# Reading the interface of a minibinder for PCu(A)C

The surface this binder covers is a patch of strands and adjoining loops on PCu(A)C, a copper chaperone from Rhodoblastus. It offers hydrophobic side chains, exposed backbone and several arginines to a minibinder of 64 residues in three helices. All structures and outcomes here are computed, and none has been tested by experiment.

Target sequence: MSARLFTAACLALLLAPGAAQGEILLDHPWAQATPPKAVVGRAYVVITNKSNAVDHLVGVKTDAALSTEIAGIRILQDVPNLRRLYNIDIPAGRSFTFSPGGYHILLRNLKKPLVAGDRISGELEFENAGAVPVVFTVEDGPAR

Starting binder: DDMSAAELVAERRGIFRREFEARFGKDLAANRERFERLYRQMLRLLNEHPGMSVRELARRVVAQ

Predicted complex (target, then binder):
Amino acid sequence: MSARLFTAACLALLLAPGAAQGEILLDHPWAQATPPKAVVGRAYVVITNKSNAVDHLVGVKTDAALSTEIAGIRILQDVPNLRRLYNIDIPAGRSFTFSPGGYHILLRNLKKPLVAGDRISGELEFENAGAVPVVFTVEDGPAR
Amino acid sequence: DDMSAAELVAERRGIFRREFEARFGKDLAANRERFERLYRQMLRLLNEHPGMSVRELARRVVAQ
Repeated sequence: MSARLFTAACLALLLAPGAAQGEILLDHPWAQATPPKAVVGRAYVVITNKSNAVDHLVGVKTDAALSTEIAGIRILQDVPNLRRLYNIDIPAGRSFTFSPGGYHILLRNLKKPLVAGDRISGELEFENAGAVPVVFTVEDGPAR
Repeated sequence: DDMSAAELVAERRGIFRREFEARFGKDLAANRERFERLYRQMLRLLNEHPGMSVRELARRVVAQ
């Protein structure tokens, strides 16, 4: 008597290709190339929240640096104030753009200089969508 | 080096200047009042819409 045990643990998650997965879309993730002695880098991306509820970007993780911050300038009475933010609200169906001169992701204590053409792997951490993988391409900036 | 507030302001103003000069020319002394008025308008829009691109706001303000 031979009985075949059909124990099929389907652990393979078939993912749709590209950044269109889940509730968060990422457009043009890039980082600015740095001088040879730089210890701080700047990264940029366009984030679209396609869900029906507000989400919050609460962190960025990467092996390229020891820590990350979200920072920008707030204008109060025409006096700029550099401000670290602990999260970014992205309303349902809306986008948030990190761009030069505006809000940016700081990569503090870079392990090495960022050279144009390099790729930096990381994750954007959202309260609702969770961890969203990202690859920043290092570019000479600002090219746009 | 950490990016200071002054360095970030200079970057933003440079982005705006590039768009302004494309429209009104490079003689900023001749256009100073217009430059400063439109720059302040872009800053107000950026405060109201912090998730928009600085370059895109500059283009819109300059084109009005």

Each variant is compared with the parent sequence, the best design so far, and its mutations carry forward only if it improves on that parent.

## 1. D1I

Does it matter if the binder's first residue turns from acidic to hydrophobic? D1I is predicted to be tolerated, and the parent sequence stays. D1 only grazes target V39 and V40, and isoleucine finds no lasting partner, so this loop position seems to contribute little.

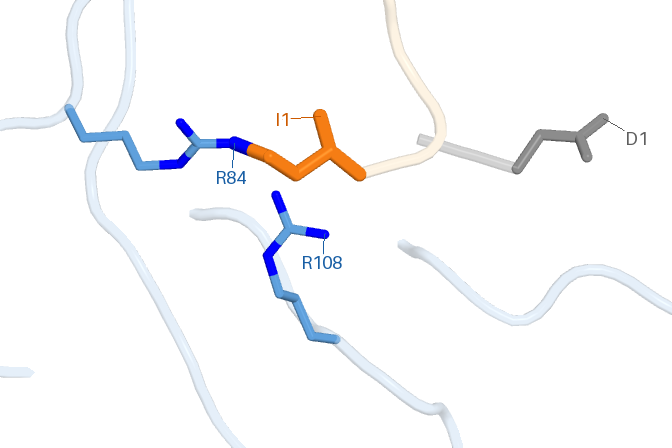
D1I near target R84 and R108, with the old binder laid onto the new pose, the old side chain gray, the new one orange and target residues blue. Only one of the repeated predictions is pictured each time, with dashes for its possible hydrogen bonds; a bond that most other predictions lack is treated as absent in the text.

## 2. L46H

What does histidine do in place of leucine in helix 2? With L46H the modelled interaction gets much stronger, and this variant becomes the parent sequence. L46 has no stable contact with the target, whereas H46 rests against target G102 and Y103. Its flat, polar ring plausibly suits a patch of bare backbone beside a tyrosine.

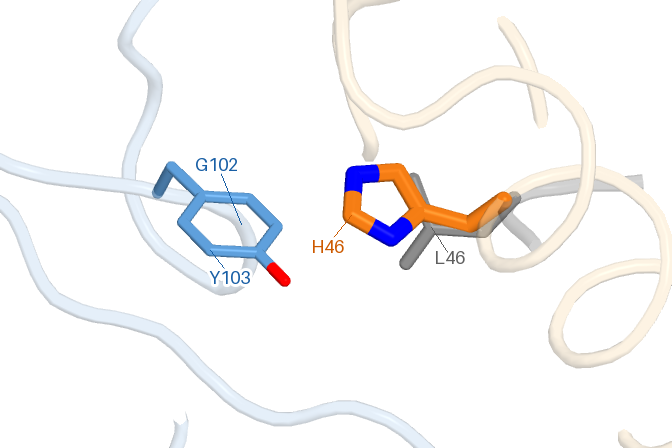
L46H with target G102 and Y103.

## 3. V54S

Can serine stand in for valine in helix 3? V54S is predicted to be very damaging. V54 lies against target G101 and hydrogen-bonds through its backbone to target S99. Serine exchanges both for a hydrogen bond to the target G101 backbone, which apparently cannot replace the nonpolar fit.

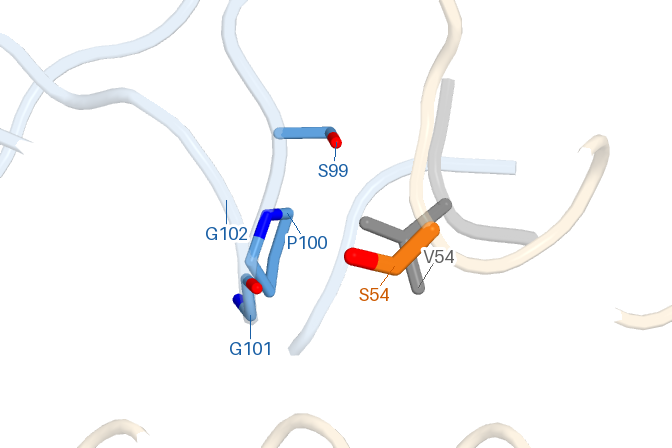
V54S with target S99, P100, G101 and G102.

## 4. L8K and N47A

What follows when L8K in helix 1 accompanies N47A in helix 2? The pair is predicted to weaken binding greatly. L8 loses its packing against target I73 and H104, N47 loses its packing and hydrogen bonds at target R74 and I75, and the binder docks differently. Either a charge at a hydrophobic site or the missing amide could be responsible.

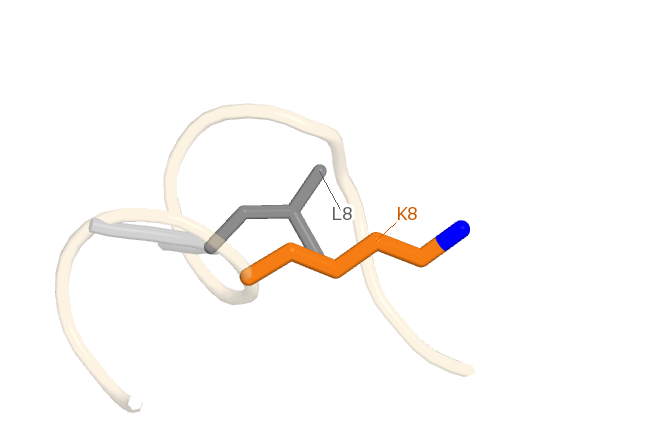
L8K, with the old binder laid onto the new pose and no target residue close enough to draw.

## 5. S53T

How much can one added methyl group matter in the loop before helix 3? A great deal: S53T is predicted to be severely damaging. S53 merely brushes target T97 and S99, yet with threonine the binder cannot be placed reliably. Those light contacts do not explain the result, though a branched side chain might strain the loop.

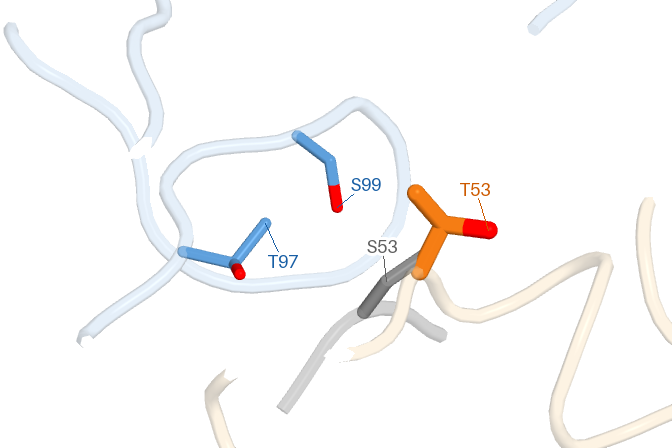
S53T with target T97 and S99.

## 6. R12Q and R18A

Does helix 1 need these arginines? Together, R12Q and R18A are predicted to be tolerated, but bring no gain to carry forward. R12 lies against target I73 and G101; glutamine gives up the former, keeps the latter and hydrogen-bonds to its backbone, perhaps an even trade. Binder position 18 has no lasting contact in either form.

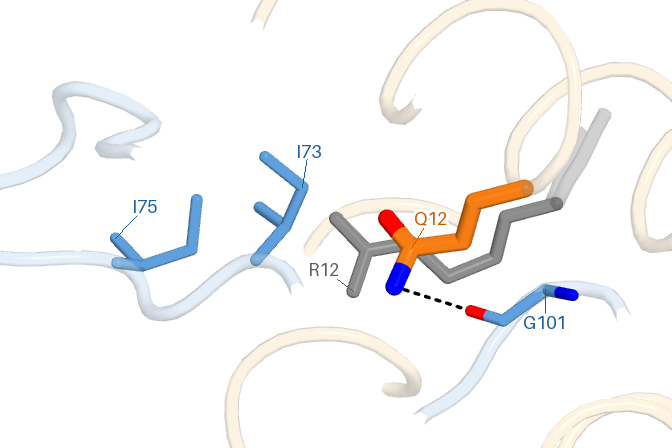
R12Q with target I73, I75 and G101.

## 7. P50L

What if leucine replaces the proline in the loop after helix 2? P50L makes the modelled interaction weaker. Leucine retains the contact with target Y103, reaches target F96 and adds a backbone hydrogen bond with target T97. However, binder N47 loses its hydrogen bonds to target R74 and I75, suggesting that proline's rigidity helps position the neighboring helix.

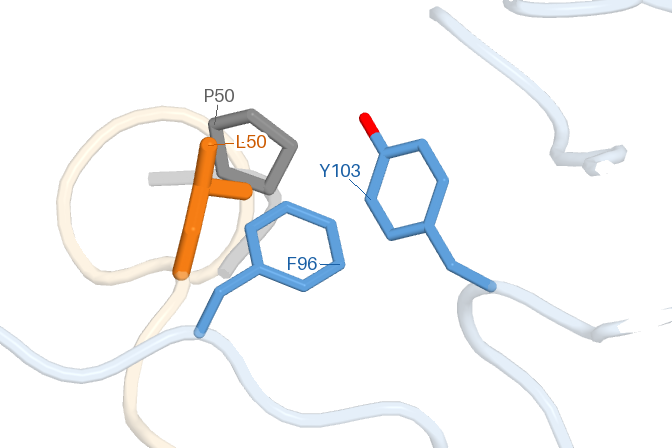
P50L with target F96 and Y103.

## 8. G51Q

Is there room for a side chain at the next loop position? G51Q is predicted to weaken binding sharply. G51 pairs backbone to backbone with target T97. Glutamine retains a hydrogen bond to that residue but loses the pairing, and binder N47 again loses its hydrogen bonds. The loop probably needs a shape that glycine adopts most easily.

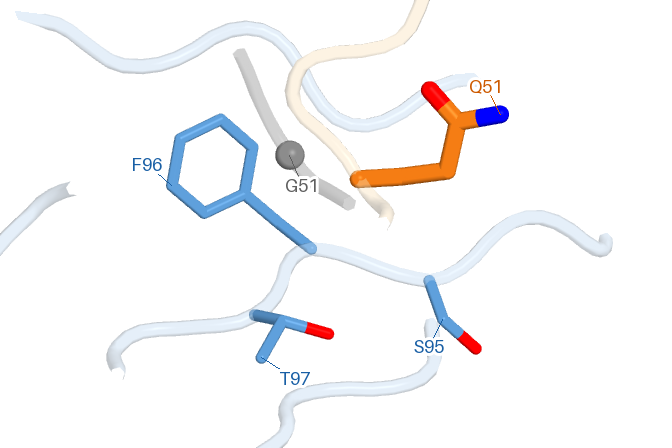
G51Q with target S95, F96 and T97.

## 9. V9L and S53H

How do larger residues fare in helix 1 and the loop before helix 3? V9L with S53H is predicted to be damaging. L9 touches target P80 as valine does, while H53 settles onto target T97 and S99 and hydrogen-bonds to the target R144 backbone. Elsewhere, binder H46 leaves target G102 and binder N47 loses its bond to target R74. These losses may outweigh the gains, but neither mutation can be blamed alone.

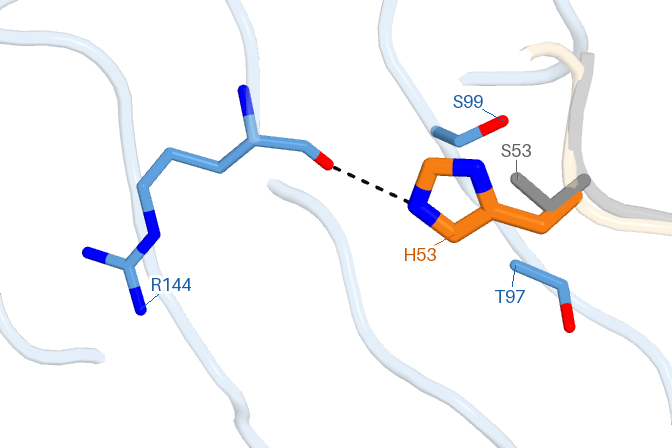
S53H with target T97, S99 and R144.

## 10. R12V and P50I

What comes of placing branched hydrophobic residues at binder positions 12 and 50? The modelled interaction gets much weaker with R12V and P50I. V12 exchanges target I73 for P80, and I50 touches target F96 as well as Y103. The whole binder shifts, separating its L8 from target H104 and its I15 from target P100, so the new packing seems to come at the expense of the existing fit.

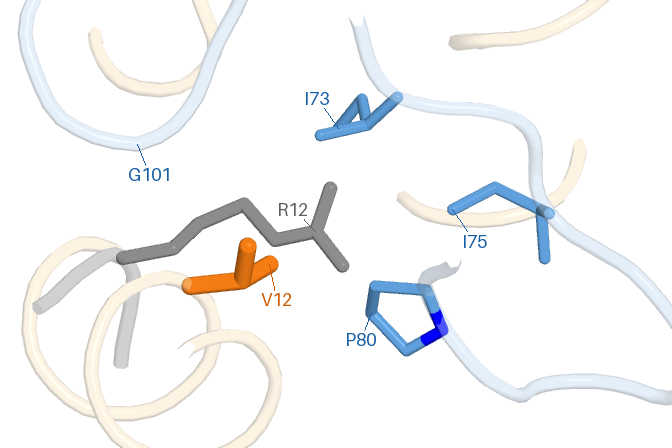
R12V with target I73, I75, P80 and G101.

## 11. R12N

Can a short amide do the work of arginine in helix 1? R12N leaves predicted binding about the same, so the parent sequence stands. Asparagine preserves the contacts with target I73 and G101 and hydrogen-bonds to the latter's backbone, although binder G51 loses its pairing with target T97. In this parent, the positive charge appears dispensable.

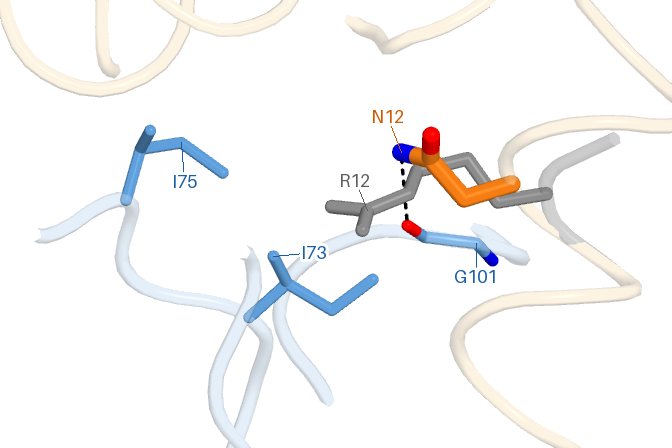
R12N with target I73, I75 and G101.

## 12. D2P and V9L

What happens when D2P, in the opening loop, joins V9L? The combination is predicted to be advantageous and becomes the parent sequence. P2 trades aspartate's salt bridges with target R84 and R108 for packing against target L106. L9 reaches target I73 as well as P80, and binder A5 also meets that proline. Broader hydrophobic coverage is a likely reason, though the credit cannot be divided between the mutations.

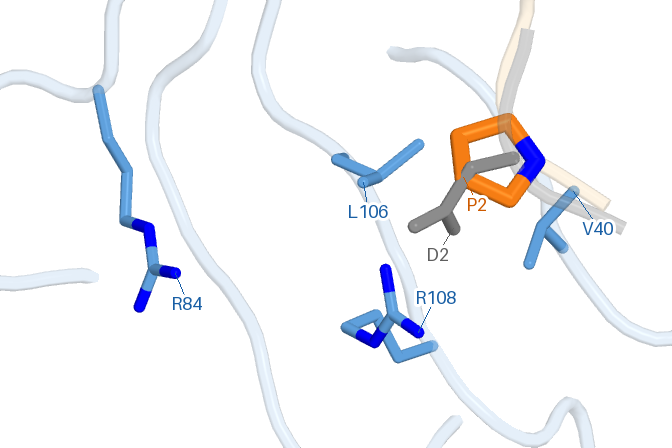
D2P with target V40, R84, L106 and R108.

## 13. L8F

Does an aromatic ring suit the site that binder L8 occupies? L8F is predicted to be highly damaging. Phenylalanine keeps leucine's contacts with target I73 and H104 and adds target L82, G101 and G102. Yet binder A5 parts from target L82, and binder V54 loses its hydrogen bond to target S99. The ring may touch more while crowding the rest of the interface.

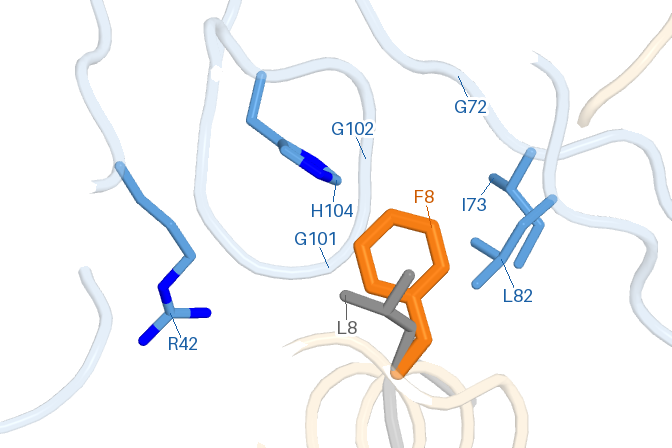
L8F with target I73, L82, G101, G102 and H104 among its neighbors.

## 14. G51L

How does a hydrophobic residue fare in place of the binder's loop glycine? G51L is predicted to weaken binding drastically. Where glycine pairs with the backbone of target T97, leucine leaves no dependable docking arrangement. Since glutamine also does badly here, the difficulty is probably side-chain bulk or backbone geometry rather than polarity.

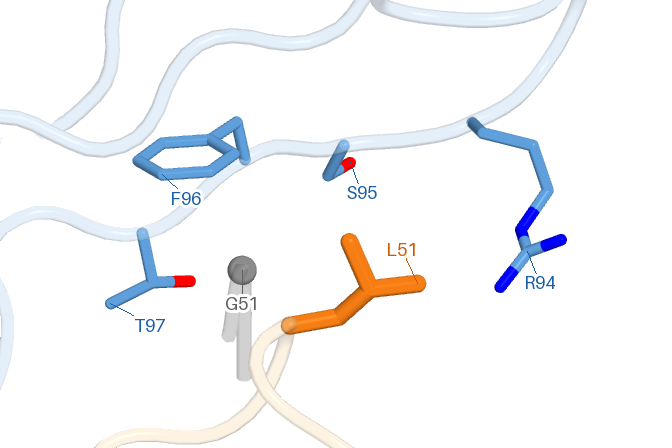
G51L with target R94, S95, F96 and T97.

## 15. L9V and R18M

What if helix 1 takes back its valine through L9V, alongside R18M? The modelled interaction gets weaker. V9 keeps target P80 but no longer reaches target I73, and binder A5 loses target P80 and L82. M18 only skims target R144, where arginine has no lasting contact. The lost packing points toward L9V, although this variant does not isolate it.

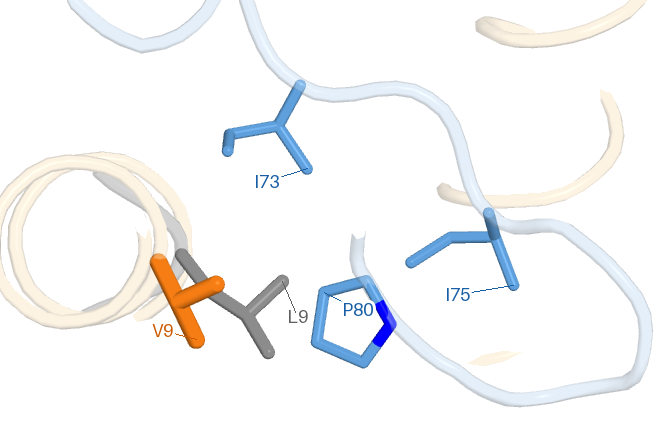
L9V with target I73, I75 and P80.

## 16. A5F and L8F

How do phenylalanines on successive turns of helix 1 behave? With A5F and L8F, predicted binding is far weaker. F5 adds target I73 and N81 to alanine's contacts with target P80 and L82, while F8 adds target L82. Crowding is again plausible, but L8F is already very damaging alone, so the effect of A5F remains uncertain.

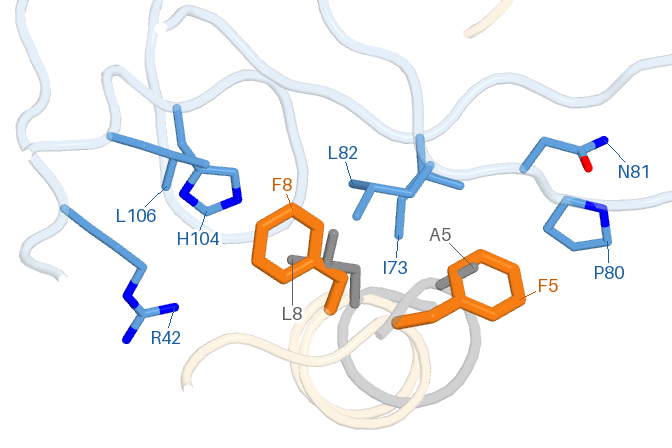
A5F and L8F with target I73, P80, N81, L82 and H104 among their neighbors.

## 17. R12Q

What does R12Q do alone, in a parent sequence that now carries P2 and L9? Here it is predicted to weaken binding. R12 already hydrogen-bonds to the target G101 backbone in this parent, so glutamine adds no such bond and still gives up target I73. That may explain the contrast with variant 6, although R18A is also present there.

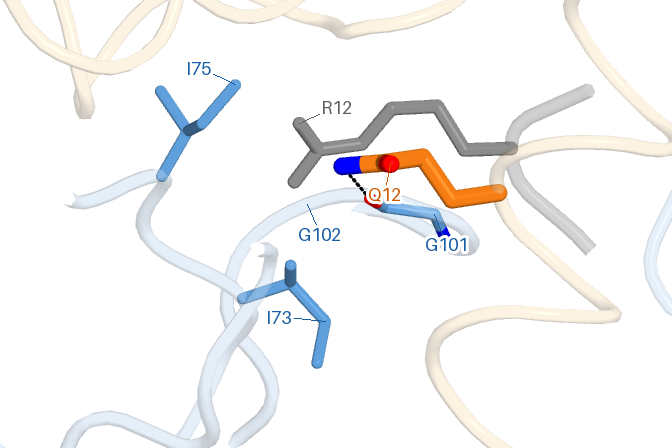
R12Q with target I73, I75, G101 and G102.

## 18. R12L and N47G

What is the effect of removing polar side chains from both helix 1 and helix 2? R12L with N47G is predicted to be damaging. L12 still touches target G101 but loses the hydrogen bond there and the contact with target I73. G47 gives up asparagine's packing and hydrogen bond at target I75. Either loss could account for the decline.

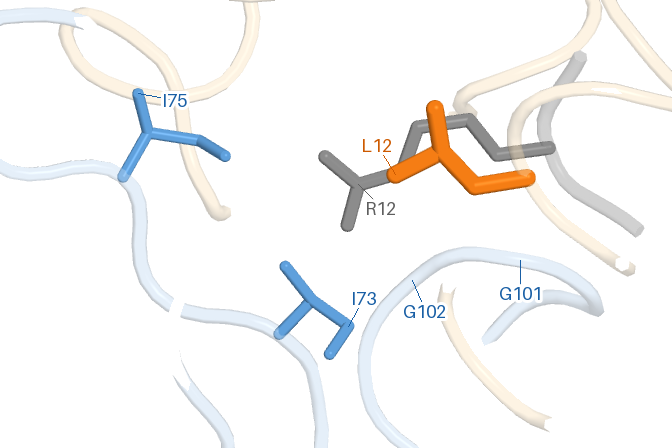
R12L with target I73, I75, G101 and G102.

## The resulting design

The best design overall is variant 12, which carries D2P, V9L and L46H. Its interface is modelled with confidence, and its predicted binding is much stronger than that of the starting binder.

Final binder: DPMSAAELLAERRGIFRREFEARFGKDLAANRERFERLYRQMLRLHNEHPGMSVRELARRVVAQ

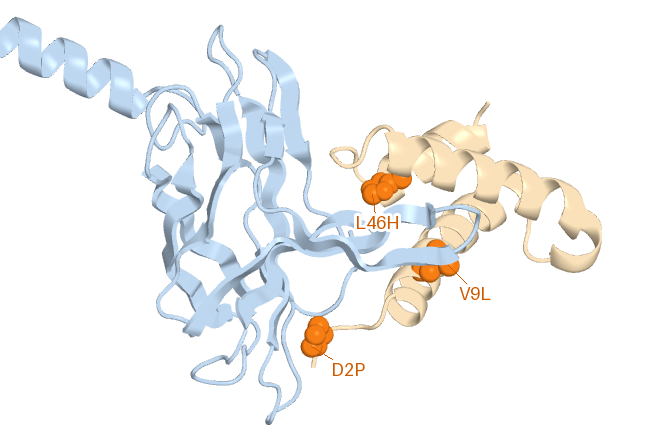
The whole final complex, with the target pale blue, the binder pale orange and the side chains that differ from the start as orange spheres.

## What does this target want from a binder?

Along helix 1, the predictions favor moderately sized hydrophobic residues: binder A5, L8 and L9 cover target I73, P80, L82 and H104, with binder P2 nearby on target L106. Binder E11 forms a salt bridge with target R42 and binder I15 rests on target P100, though neither is varied. At binder position 12, the favored side chains reach both target I73 and G101, as arginine does and, in an earlier parent, asparagine.

In helix 2, they favor histidine at 46 against target Y103, the clearest single gain. Binder N47 appears worth keeping for its hydrogen bond to the target I75 backbone, although it is only mutated in pairs. Beyond it, the preferred binder residues are a rigid P50, a G51 that pairs with target T97, a small S53 and a nonpolar V54 against target G101.

The predictions disfavor an aromatic ring at binder position 8, and possibly a charge there, along with larger residues at 50, 51 and 53 and serine at 54. On this surface, extra contacts seem to help only when the rest of the binder stays well seated.